A nanobody against a molybdopterin synthase sulfur carrier subunit

The target is the molybdopterin synthase sulfur carrier subunit from a Thermoprotei archaeon: MKVKVLLASVFREAAGRKELEEEVPEGFKLADLLHELASRFQGAFNKVLTPSGEVNEDVLLFLNGMSLKKADLELKEGDLIMITSEVVGSR

The starting nanobody, numbered sequentially along the chain, is: QVQLQESGGGLVQPGGSLRLSCAASGDIAKFDLGGWYRQSPGKQRELVATITVEGNAFHVYSVKGRFTISRENAKNAWYLQMNSLKPEDTGVYYCHAEDGDDQESWGQGTQVTVSS

Predicted starting complex, target first:
Amino acid sequence: MKVKVLLASVFREAAGRKELEEEVPEGFKLADLLHELASRFQGAFNKVLTPSGEVNEDVLLFLNGMSLKKADLELKEGDLIMITSEVVGSR
Amino acid sequence: QVQLQESGGGLVQPGGSLRLSCAASGDIAKFDLGGWYRQSPGKQRELVATITVEGNAFHVYSVKGRFTISRENAKNAWYLQMNSLKPEDTGVYYCHAEDGDDQESWGQGTQVTVSS
Repeated sequence: MKVKVLLASVFREAAGRKELEEEVPEGFKLADLLHELASRFQGAFNKVLTPSGEVNEDVLLFLNGMSLKKADLELKEGDLIMITSEVVGSR
Repeated sequence: QVQLQESGGGLVQPGGSLRLSCAASGDIAKFDLGGWYRQSPGKQRELVATITVEGNAFHVYSVKGRFTISRENAKNAWYLQMNSLKPEDTGVYYCHAEDGDDQESWGQGTQVTVSS
């Protein structure tokens, strides 16, 4: 299934582009995708989730326009994800 | 260079409404994200809402259902409709633009005060 990831702030710099189109297995969770992106791009992506799996307080993670504090949600076809920094100066 | 100019701030009672406007001018073709940040005294400037040129809007949880960002590409403008205002919404609101080349522009800020 396909999902789209919009990037802003330091995440654009880390990935070198403003958006990603990702093909993921059915049942894949948002946390699984975030771990894969961290492995691929590193940098700011390594700081999206805390070691406990919560969204880091300096990061804003959106799924279909709604901000999330946890990423243990199952992804669905056509999901729109956005990752950005909550505060200025995280660049 | 891009210049951003905010308007629409002011003093309002709790439960009231304000509409902020951001007018962009200059070399804006590369800026694909428009947004609003706010800053309370002693805190960092924080995102409130952002919107793409395609019209995809994102709002932080604390303002969901109360604030709505919108964009008018023909006027190079975006707006923040703020309803059901609370004292914790008090702060300086900055309009923001970002492009894909890690460049950004800020407005000068407009004060929003929610107090009885």

All the structures and binding effects here come from computation, not measurement.

Predicted binding worsened sharply with F58R. In the starting design, our first parent, Phe58 of CDR2 lay against the target's Leu6, Phe62, Gly65, Leu80 and Met82. With arginine, no reliable pose emerged. That patch is largely hydrophobic, and probably a poor place to bury a charge.

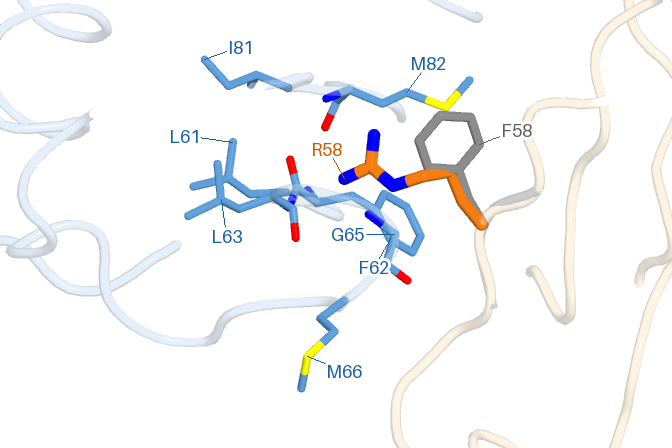
F58R laid onto the parent's pose near Phe62, Gly65 and Met82, with the old side chain gray, the new one orange and target residues blue. Here and below, any dashes link polar atoms that lie close in one sampled model; the text goes by what most predictions agree on, which may be fewer bonds.

The next variant carried F58I, and what followed was a large predicted impairment. Again the binder could not be placed with confidence. Isoleucine is hydrophobic, so greasiness alone seems insufficient here. The patch probably suits a broad, flat ring.

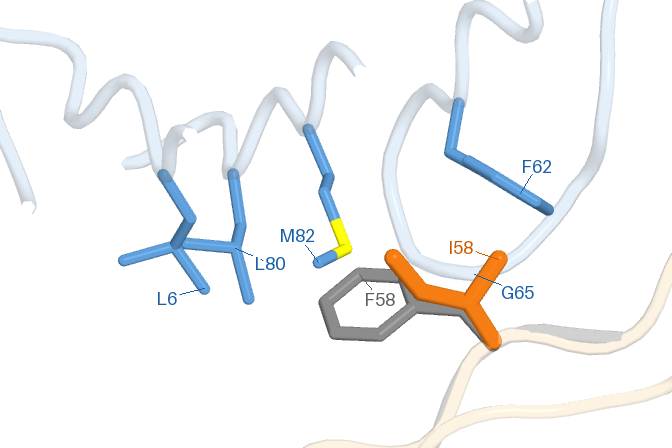
F58I laid onto the parent's pose beside the target's Leu6, Phe62, Leu80 and Met82.

When H59W went into the binder, predicted affinity fell. His59, also in CDR2, had only grazed the target. Tryptophan rested on the target's Gly65, and its backbone hydrogen-bonded to those of Gly65 and Ser67. But the framework's Arg45 and Leu47 lost their backbone bonds to the target's Val88 and Glu86, so the bulky ring may have gained one grip at the expense of another.

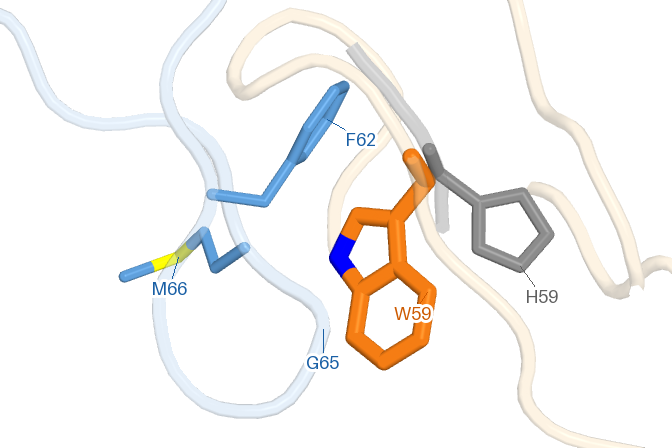
H59W beside the target's Phe62, Gly65 and Met66.

Relative to the parent, D102V with E104H seemed to favor complex formation in the model. Both positions are in CDR3. Asp102 had sat near the target's Glu13, negative against negative, whereas valine nestled against Ser9, Arg12 and Glu13. Position 104 traded contact with the target's Arg91 for Val87, and the binder's His59 formed backbone bonds with Gly65 and Ser67. Relief of the repulsion is a plausible explanation, though the mutations came together and we cannot divide the credit. This variant became the parent.

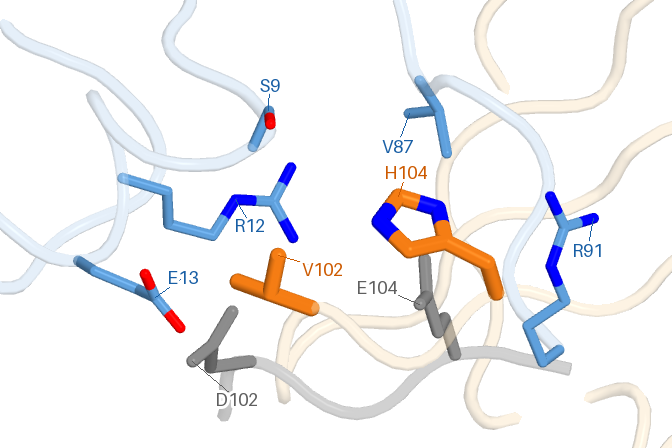
D102V and E104H with the target's Ser9, Arg12, Glu13, Val87 and Arg91.

Modelled binding was much worse with T50R. Thr50 of CDR2 had leaned on the target's Met82. Arginine only brushed it and its neighbors, and the binder's Leu33 lost its hold on Met82 too. A long, charged side chain probably fits badly beside this methionine.

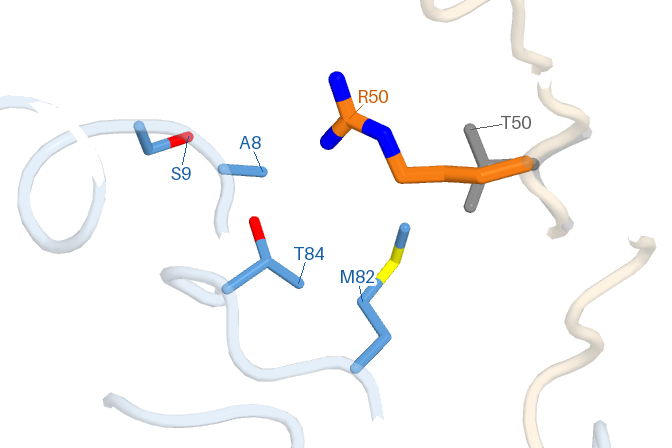
T50R near the target's Ala8, Ser9, Met82 and Thr84.

The binder was then changed by E98Q, and predicted binding was impaired. Glu98 in CDR3 had hydrogen-bonded to the backbone of the target's Ser9, while glutamine made only glancing contact. The two are similar in shape, but a carboxylate is the stronger acceptor for a backbone NH, which may account for the difference.

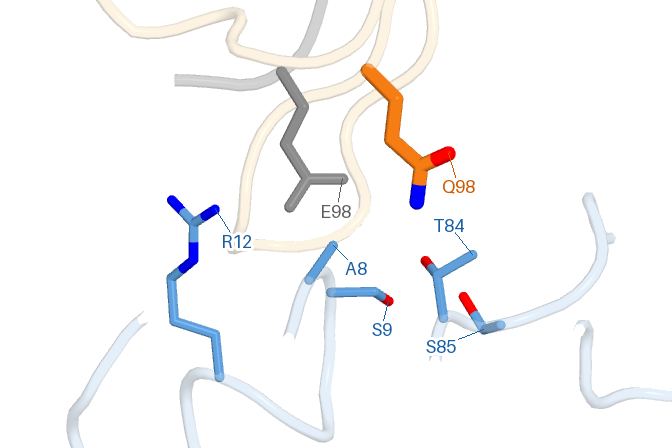
E98Q near the target's Ala8, Ser9, Thr84 and Ser85.

With G100E and V102L in CDR3, computed affinity dropped. Gly100 had hardly reached the target's Arg12, and Glu100 now made a backbone hydrogen bond with it. Leu102 kept valine's contacts with Ser9 and Glu13 but lost Arg12. Leucine may fit less neatly, or the added acid may be unwelcome; the pair does not tell us which.

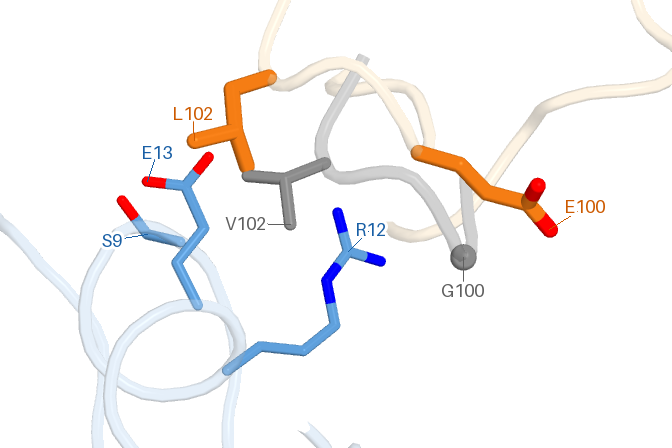
G100E and V102L with the target's Ser9, Arg12 and Glu13.

Compared with the parent, A57T appeared to leave modelled complex formation unaffected. Alanine and threonine alike only skimmed the target's Gly65, so this CDR2 side chain seems peripheral. A few contacts appeared elsewhere without a net benefit, and the parent stayed.

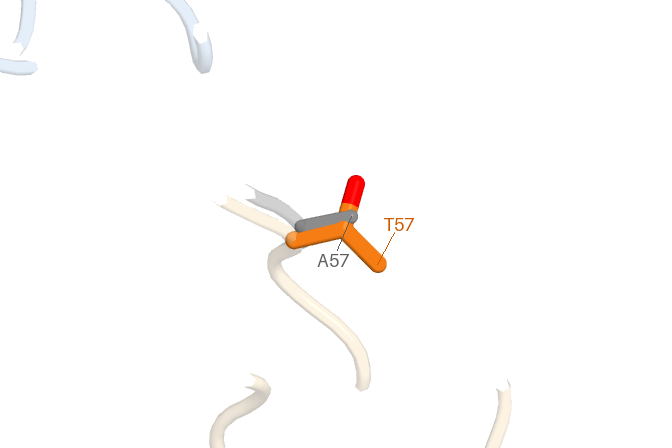
A57T, with no target residue close enough to be drawn.

Predicted binding worsened with F58L and V102P. Leu58 still touched the target's Phe62, Gly65 and Met82, but no longer reached Leu6 or Leu80, and the neighboring His59 lost its backbone bonds. Pro102 kept the target's Arg12 and Glu13 but let go of Ser9. Both positions covered less of the target than before, and either could be responsible.

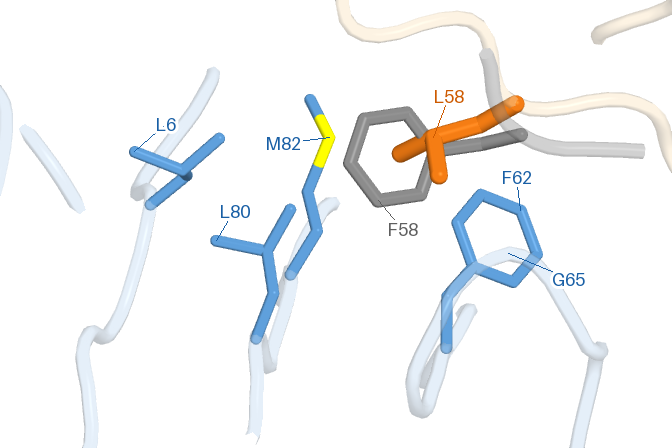
F58L against the target's Leu6, Phe62, Gly65, Leu80 and Met82.

Next came N56I with V102G, and the computed result was a severe impairment. In CDR2, Ile56 lay against the target's Leu80 just as asparagine had, so the extra hydrophobicity bought no new partner. Gly102, with no side chain, gave up valine's snug fit on Ser9, Arg12 and Glu13. That is the visible loss, though the isoleucine may also have cost something.

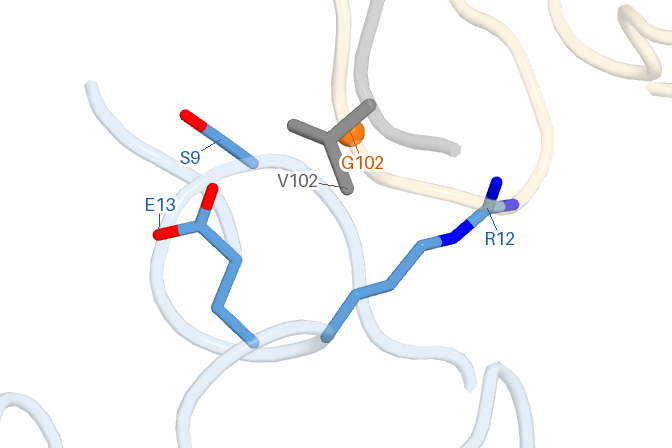
V102G beside the target's Ser9, Arg12 and Glu13.

When E54D and G100N were put into the binder, predicted affinity rose. Position 54 in CDR2 had no lasting contact with the target in either form. Asn100 hydrogen-bonded to the target's Arg12, which glycine had only grazed. An amide oxygen is a natural partner for arginine, making this a tempting explanation, but neither mutation was tested alone. Both were carried into the new parent.

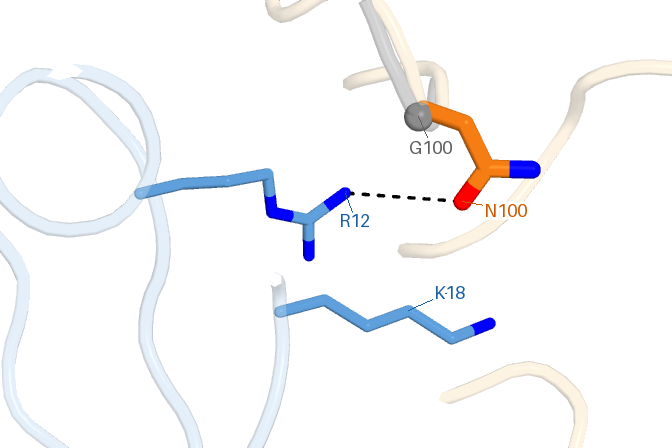
G100N near the target's Arg12 and Lys18.

Against that parent, H59L with N100L seemed to make no real difference to modelled complex formation. Leu59 kept the bonds to the target's Gly65 and Ser67, which run through the backbone and need no histidine. Leu100 lost the hydrogen bond to Arg12. So that bond may be dispensable, unless Leu59 made up for it. Neither mutation was kept.

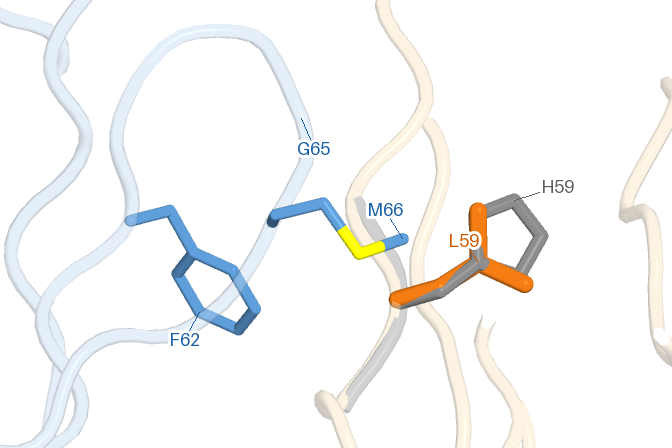
H59L beside the target's Phe62, Gly65 and Met66.

Computed binding worsened greatly with A57T and F58R, and no dependable pose was found. On earlier parents, A57T alone had been neutral and F58R alone had failed in this same way. The likely cause is therefore the arginine, replacing the ring that covered the target's hydrophobic patch.

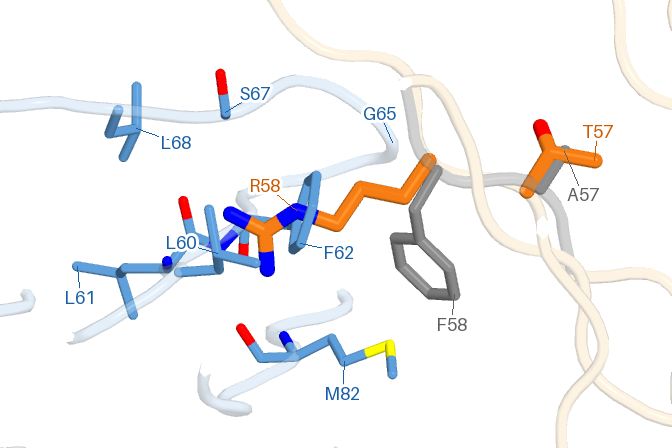
A57T and F58R laid onto the parent's pose near the target's Leu60, Phe62, Gly65 and Met82.

The binder was changed by V102G alone, and the predicted effect was an impairment. Glycine again barely met the target's Ser9 and Arg12 and lost Glu13. Farther off, the framework's Tyr37 and Leu47 lost hydrogen bonds to the target's Val87 and Glu86. This suggests that valine contributes packing of its own, beyond removing a charge. The drop was milder than with N56I included, hinting that Ile56 did harm too, although the parents differed.

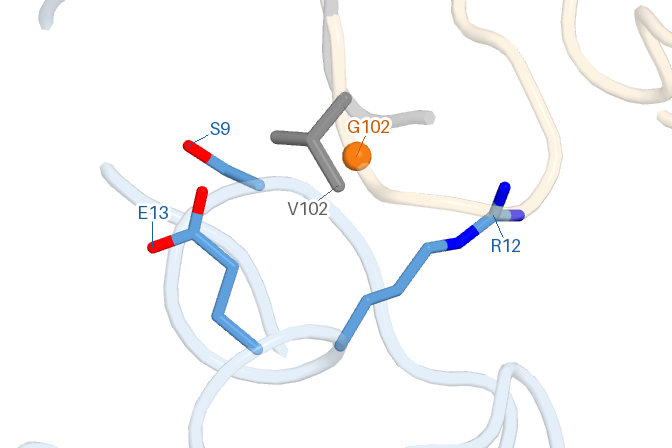
V102G with the target's Ser9, Arg12 and Glu13.

With H59I and H104Y in the binder, modelled affinity fell steeply. Ile59 preserved the backbone bonds to the target's Gly65 and Ser67. Tyr104 left Val87, hydrogen-bonded to Ser9 and lay against Val88 and Arg91. Meanwhile the binder's Tyr37, Leu47 and Asn100 all lost hydrogen bonds to the target. The larger ring may have shifted the interface, but we cannot rule out the isoleucine.

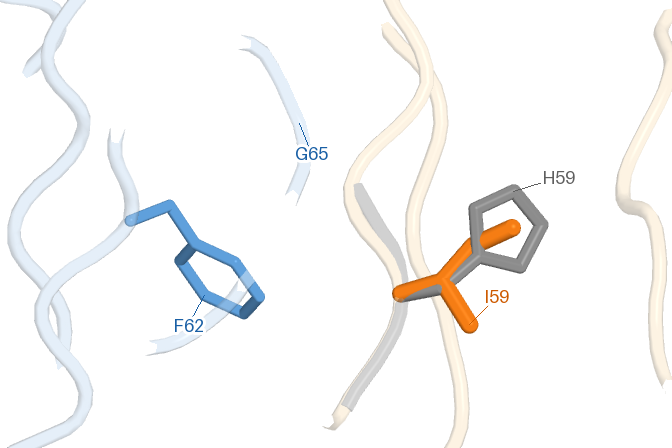
H59I beside the target's Phe62 and Gly65.

Relative to the parent, F58V with H59V was predicted to strongly disfavor complex formation. Of the target's hydrophobic patch, Val58 reached only Phe62 and Met82, and Val59 lost the backbone bonds to Gly65 and Ser67. A short side chain at 58 probably leaves the patch poorly covered, consistent with the other replacements there, though Val59 may share the blame.

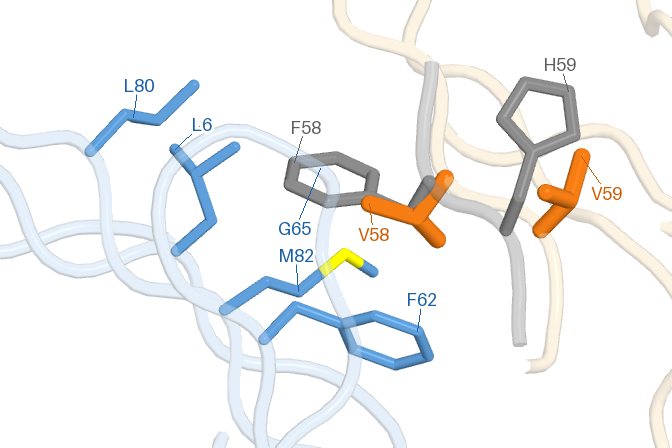
F58V and H59V near the target's Leu6, Phe62, Gly65, Leu80 and Met82.

Predicted binding became far worse with T50D. Aspartate scarcely touched the target's Met82, where threonine had rested. It is close to threonine in size, so bulk is an unlikely cause. Taken with the arginine result, this suggests that the site tolerates neither charge.

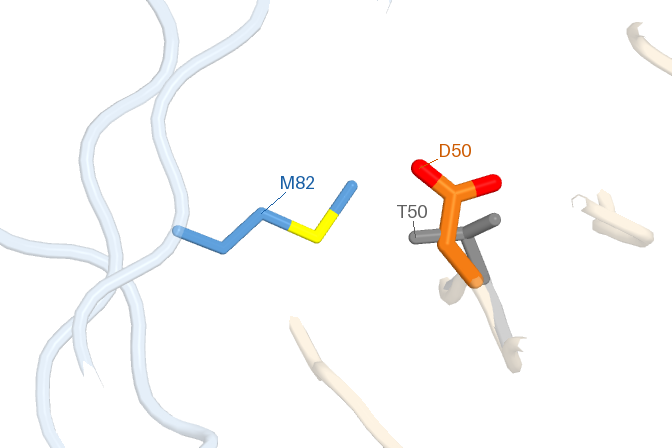
T50D beside the target's Met82.

The binder was changed by F31I, and what followed was a predicted enhancement. Neither phenylalanine nor isoleucine at this CDR1 position made steady contact with the target. Elsewhere, the binder's Glu98 gained contact with Ala8, while Thr50 lost contact with Met82. These shifts do not really explain the gain, which may come from the loop's own shape. The mutation was kept.

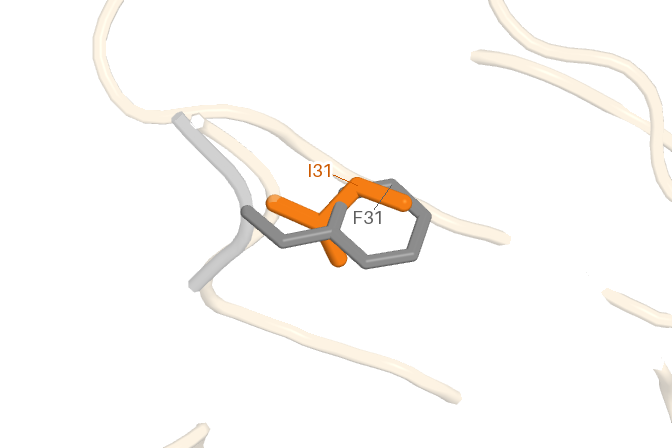
F31I, with no target residue close enough to be drawn.

That variant was the best overall. With F31I, E54D, G100N, D102V and E104H, it was predicted to bind far better than the starting design, through a confidently modelled interface.

Its sequence is: QVQLQESGGGLVQPGGSLRLSCAASGDIAKIDLGGWYRQSPGKQRELVATITVDGNAFHVYSVKGRFTISRENAKNAWYLQMNSLKPEDTGVYYCHAEDNDVQHSWGQGTQVTVSS

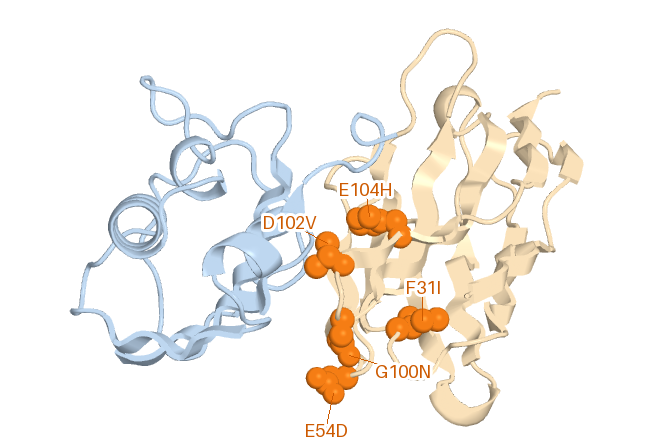
The final complex, with the target pale blue, the binder pale orange and the side chains that differ from the start as orange spheres.

So what does this target want? Above all, the predictions favor phenylalanine at binder position 58, spread over the target's Leu6, Phe62, Gly65, Leu80 and Met82. Beside it, position 59 pairs its backbone with the target's Gly65 and Ser67, and histidine or apparently leucine will do. Position 50 seems best left small and uncharged. In CDR3, the predictions favor glutamate at 98 for the backbone of the target's Ser9, and a compact hydrophobic valine at 102 against Ser9, Arg12 and Glu13.

Asn100 facing the target's Arg12 and His104 on its Val87 belong to the favored design, though neither was tested alone, and Ile31 seems to help indirectly. Other binder residues complete the modelled interface: Asp32 forms a salt bridge with Arg12, Leu33 covers Met82, Leu47 rests on Leu60 and Phe62, and Tyr37 and Trp106 hold Val87.

The predictions argue against arginine or smaller aliphatic residues at 58, a charge at 50, tryptophan at 59, glutamine at 98, and glycine or probably an acid at 102.